Target, an Hpt domain-containing protein from Enterobacterales: MSDPSFFQRFYVALEAYLQQAETEVRNGNLSAACKIAHKMLGLCQLFGTAEQTALCEQAENSQSLPNLRMILGDLRKMLTDNKSDRQ

Starting binder, a nanobody: EVQLVESGGGLVQPGGSLRLSCAASGYTVSDLWHGWYRQAPGKGREFVAAIDPDGGTRYADSVKGRFTISRDNSKNTVYLQMNSLRAEDTAVYYCAALDLDGFGRIYWGQGTQVTVSS

Both chains are numbered sequentially, without antibody numbering conventions. The target site is mostly helical, combining hydrophobic residues such as Phe6, Phe10, Leu43, Leu46 and Phe47 with the basic Arg9 and Lys39. All structures are models, and each gain, loss or retention of binding is assessed by computation rather than measurement. Every design mutates the template, the best binder so far.

## Design 1

L32E/D54G is expected to give a stronger binder than the starting sequence and becomes the template. In CDR1, neither Leu32 nor Glu32 contacts the target consistently. In CDR2, Asp54 forms a salt bridge with target Arg9, whereas Gly54 only grazes it. That bridge appears dispensable, perhaps because binder Asp52 also pairs with Arg9, but the contacts do not explain the gain.

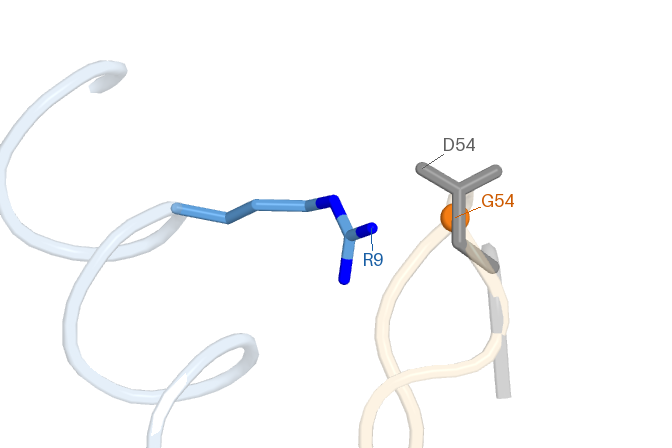
D54G beside target Arg9, with the old side chain gray, the new one orange and the target blue. Only one of the repeated predictions is pictured each time, with dashes for its possible hydrogen bonds; only those that persist from model to model count as bonds in the text.

## Design 2

With L98S/L100F, a much weaker binder is expected. In the template's CDR3, Leu98 packs against target Gly42 and Leu43, while Leu100 meets target Tyr17, Lys39 and Leu43. The variant cannot be placed reliably. Serine may leave a hydrophobic gap, or phenylalanine may crowd the surface.

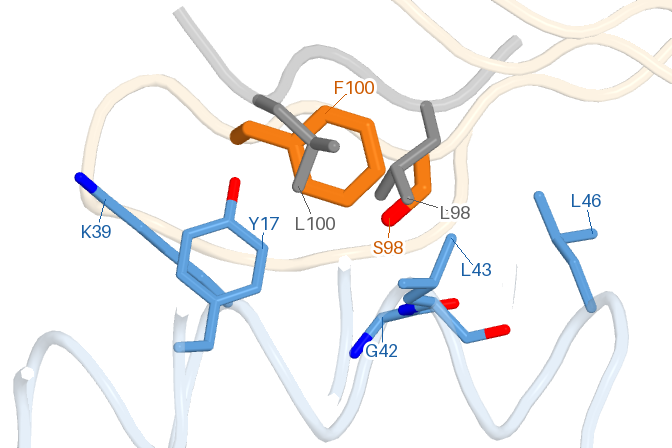
L98S/L100F near target Tyr17, Lys39, Gly42 and Leu43.

## Design 3

I51W/I106S is also expected to be a much weaker binder. Position 51 in CDR2 only skims target Phe6 with either side chain. In CDR3, Ile106 covers target Gly42, Gln45 and Leu46, but the small, polar Ser106 reaches only Leu46. Binder Leu100 also loses target Leu43, suggesting looser packing along the loop.

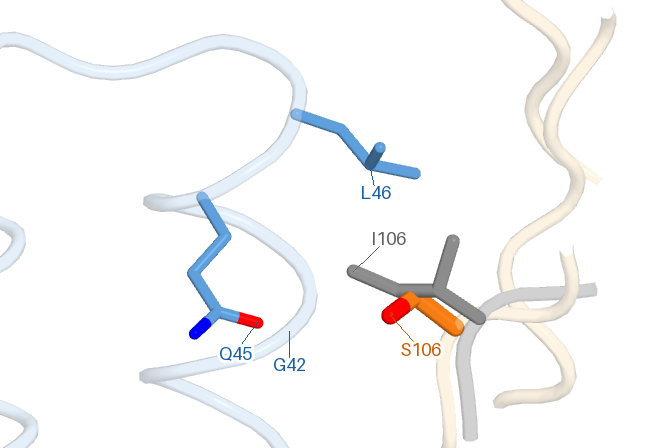
I106S beside target Gly42, Gln45 and Leu46.

## Design 4

The expectation for T57P/L98R is a far weaker binder. No dependable binding arrangement emerges. Thr57 in CDR2 shares a backbone hydrogen bond with target Asp3, and proline both constrains the backbone and lacks an amide hydrogen. Arginine puts a charge where Leu98 meets nonpolar target Gly42 and Leu43. Either could be responsible.

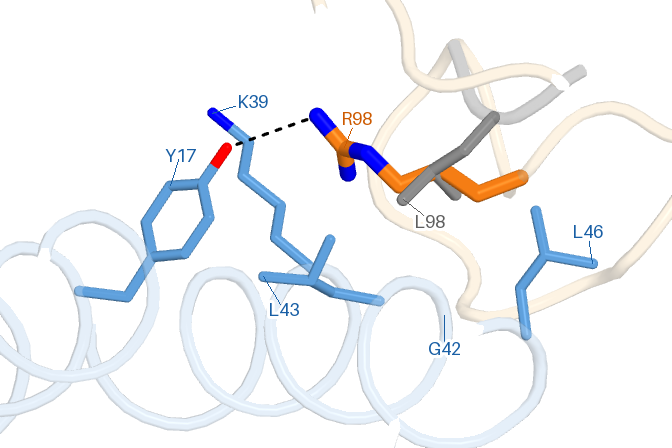
L98R near target Lys39, Gly42 and Leu43.

## Design 5

G56Y/Y59M is expected to be a stronger binder and is carried forward as the template. Gly56 in CDR2 hardly reaches the target, whereas Tyr56 lies against target Ser5, Phe6 and Arg9, aromatic and cationic neighbors that plausibly suit its ring. Meanwhile, Met59 gives up Tyr59's packing on target Met1, and the backbone hydrogen bond moves from target Ser2 to Asp3. The two contributions cannot be separated.

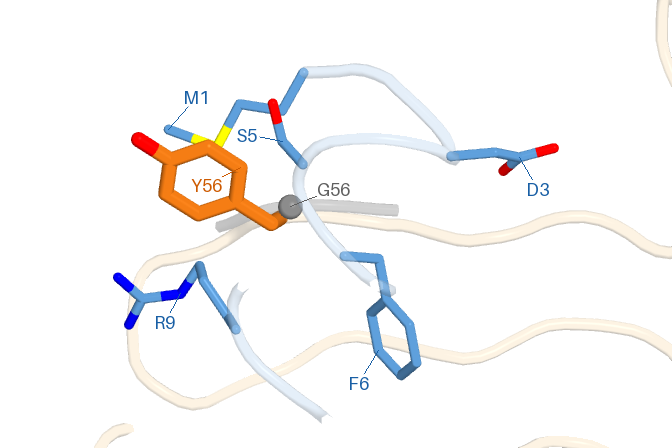
G56Y beside target Ser5, Phe6 and Arg9.

## Design 6

T57Q/G102I yields what is expected to be a much weaker binder. Gln57 remains as peripheral as threonine, and Ile102 in CDR3 loses glycine's faint contact with target Lys39. Elsewhere, binder Phe103 gains a backbone hydrogen bond to target His38, but binder Arg58 loses its bond to target Phe47 and binder Leu100 leaves target Leu43. The harm may therefore be indirect, through altered loop shape.

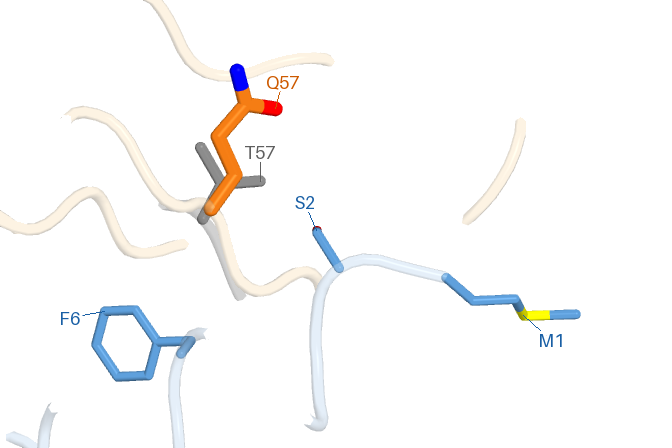
T57Q near target Met1, Ser2 and Phe6.

## Design 7

A far weaker binder is expected from L98N/G104N. Its position on the target is uncertain. Asparagine approaches leucine in size but is polar, probably a poor match for target Gly42 and Leu43. Replacing Gly104, which brushes target His38 and Lys39, may also restrict CDR3.

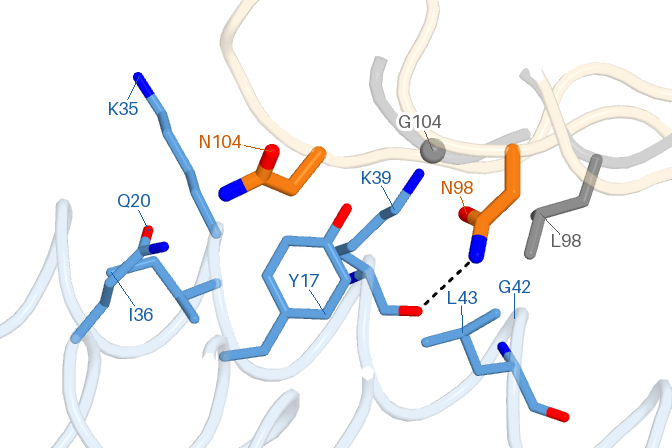
L98N/G104N near target Lys39, Gly42 and Leu43.

## Design 8

G55L/F103M is expected to bind about as well as the template, which is retained. Leu55 in CDR2 reaches target Met1, where glycine has no lasting contact, and Met103 grazes target His38 just as phenylalanine does. These edge positions appear tolerant.

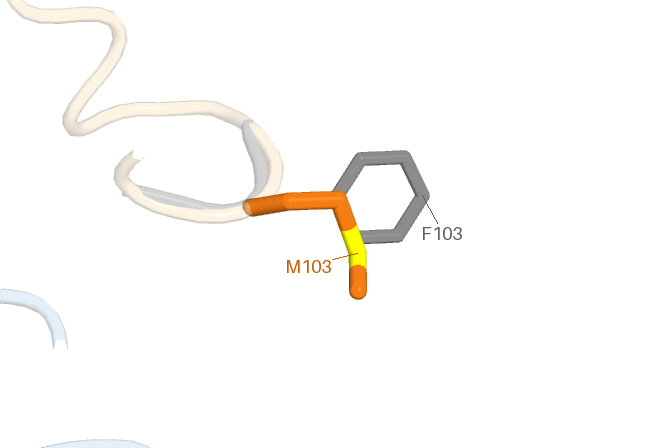
F103M, with no target residue close enough to be drawn.

## Design 9

D52G/R58W is expected to be a much weaker binder. It has no reliable placement. In the template's CDR2, Asp52 packs on target Phe6 and forms a salt bridge with target Arg9. Arg58 lies against target Asp3, Phe6 and Phe7 and hydrogen-bonds to the Phe47 backbone. Glycine cannot pair with a charge, and tryptophan is unlikely to reproduce arginine's bond.

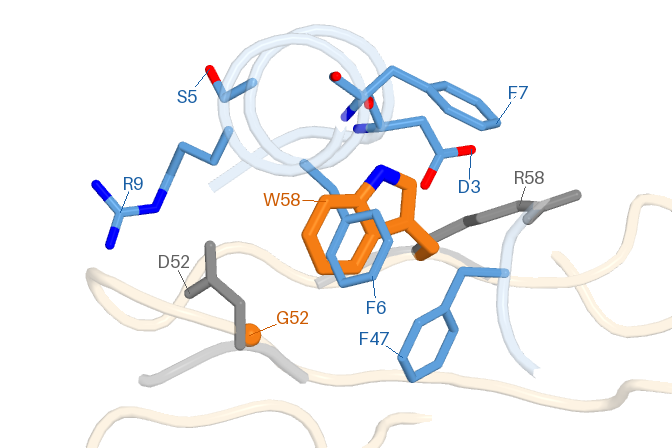
D52G/R58W laid onto the template's pose near target Phe6, Arg9 and Phe47.

## Design 10

For W33F/L98R, the expected result is a far weaker binder. The modeled complex is again unreliable. Trp33 in CDR1 spans target Phe6, Arg9, Phe10, Leu43 and Phe47, which a smaller ring may cover poorly. However, L98R also accompanies the loss in design 4, so W33F need not be the cause.

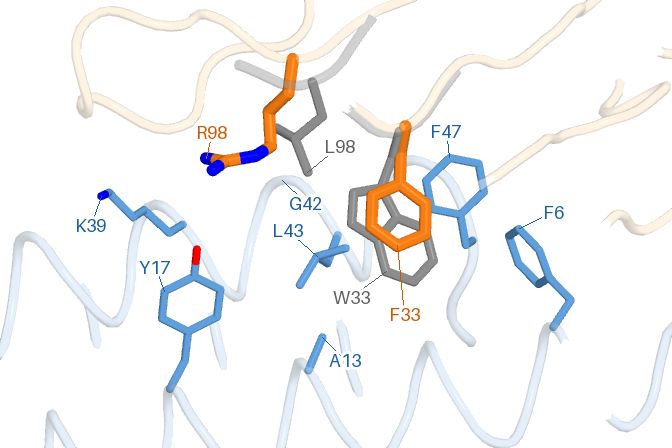
W33F/L98R laid onto the template's pose near target Phe6, Gly42, Leu43 and Phe47.

## Design 11

Y56L/T57L is expected to be a weaker binder. Leu56 keeps target Arg9 and reaches Pro4 but loses tyrosine's packing on Ser5 and Phe6, while Leu57 stays marginal. Binder Arg58 loses its hydrogen bond to target Phe47, and a new backbone bond from binder Phe103 to target His38 apparently does not compensate.

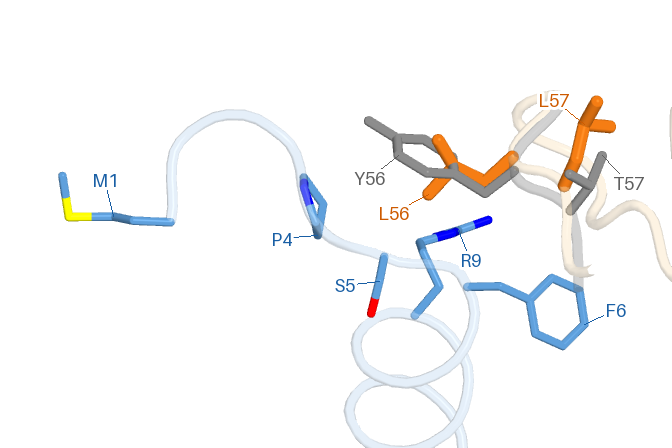
Y56L/T57L near target Pro4, Ser5, Phe6 and Arg9.

## Design 12

T57L/G102S is expected to produce a much weaker binder. Position 57 still only skims target Asp3 and Phe6, and position 102 target Lys39, so contacts do not account for the loss. Together with design 6, this suggests that Thr57, Gly102 or both support loop conformation.

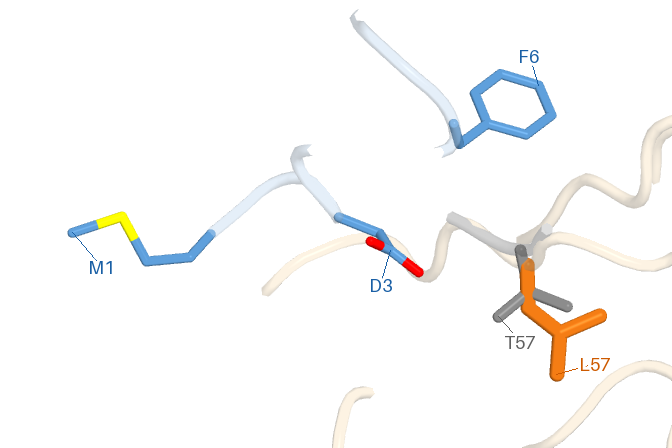
T57L near target Met1, Asp3 and Phe6.

## Design 13

A weaker binder is expected with I51A/Y56Q. Gln56 retains tyrosine's partners, target Ser5, Phe6 and Arg9, but lacks its broad aromatic face. Ala51, like isoleucine, scarcely meets target Phe6, though its smaller size could reduce support within the nanobody.

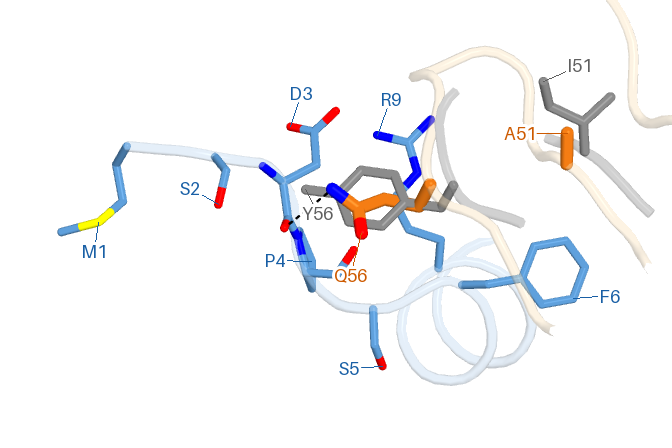
I51A/Y56Q near target Ser5, Phe6 and Arg9.

## Design 14

I51L/Y56W is likewise expected to be a weaker binder. Trp56 keeps target Phe6 and Arg9 but trades Ser5 for Met1 and Ser2, while Leu51 remains marginal. A larger ring may fit less well than tyrosine, although the mutation at 51 could also contribute.

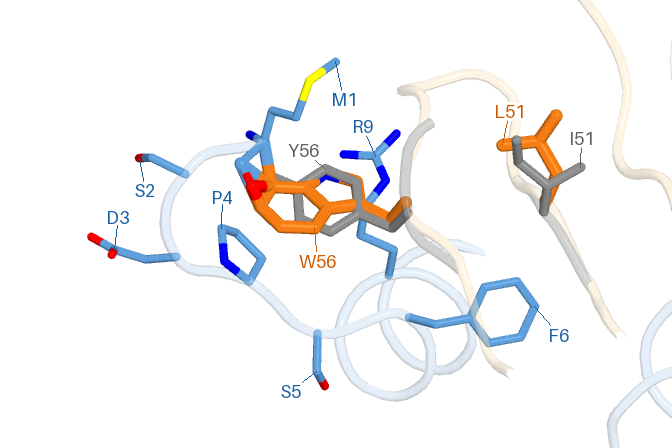
I51L/Y56W near target Met1, Ser2, Phe6 and Arg9.

## Design 15

With D101L/F103E, a stronger binder is expected, and this becomes the template. Both positions lie in CDR3. Neither Asp101 nor Leu101 holds a target contact, and Glu103, like phenylalanine, only brushes target His38. Moving the negative charge may suit the region around target His38 and Lys39, but no new contact explains the gain.

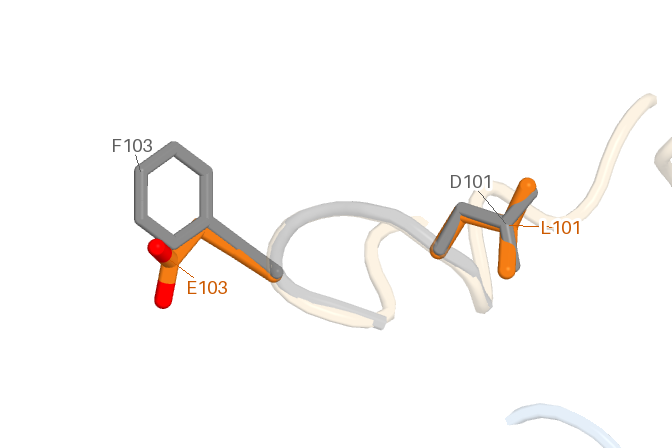
D101L/F103E, with no target residue close enough to be drawn.

## Design 16

D52Q/T57F is expected to be a far weaker binder. Gln52 hydrogen-bonds to target Arg9 and the Phe6 backbone but cannot keep aspartate's salt bridge. Phe57 remains peripheral, and binder Trp33 loses its packing on target Arg9. The charge at 52 may matter, although the other substitutions at 57 also accompany losses.

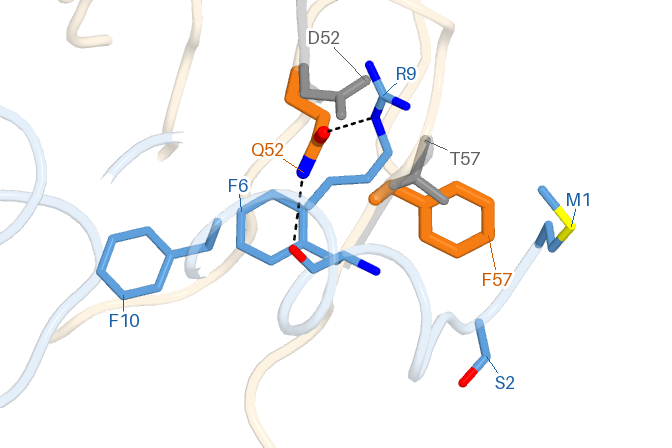
D52Q/T57F near target Phe6, Arg9 and Phe10.

## Final design and interface requirements

The best overall is design 15, which carries L32E/D54G/G56Y/Y59M/D101L/F103E. It has a confidently modeled interface and is expected to be a much stronger binder than the starting nanobody.

Final sequence: EVQLVESGGGLVQPGGSLRLSCAASGYTVSDEWHGWYRQAPGKGREFVAAIDPGGYTRMADSVKGRFTISRDNSKNTVYLQMNSLRAEDTAVYYCAALDLLGEGRIYWGQGTQVTVSS

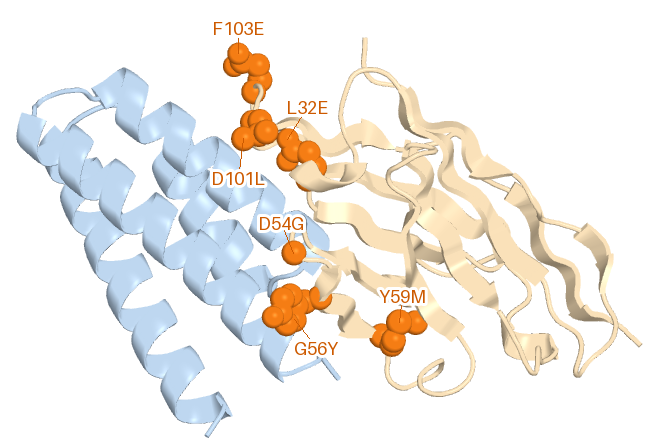
The final complex, with the target pale blue, the binder pale orange and the mutated side chains as orange spheres.

The predictions favor hydrophobic coverage of the target's helices. Binder Trp33 supplies a large ring across target Phe6, Phe10, Leu43 and Phe47, with binder Ala50 alongside. Binder Leu98, Leu100 and Ile106 provide aliphatic packing on target Tyr17 and the stretch from Lys39 to Leu46. Framework Tyr37 and Trp108, never varied, also cover target Leu46.

Around target Arg9, the models favor an acidic binder residue at 52 and tyrosine at 56, while a second acid at 54 appears unnecessary. Binder Tyr37, Arg58 and Leu100 add hydrogen bonds to the target backbone at Leu46, Phe47 and Lys39, respectively.

The predictions disfavor polar or charged residues at binder positions 98 and 106, removal of the charge at 52, and replacement of Ile51, Thr57 or Gly102 despite their slight target contact. Peripheral binder positions such as 32, 55, 101 and 103 offer more freedom. Because every design carries two mutations, these individual preferences remain inferences.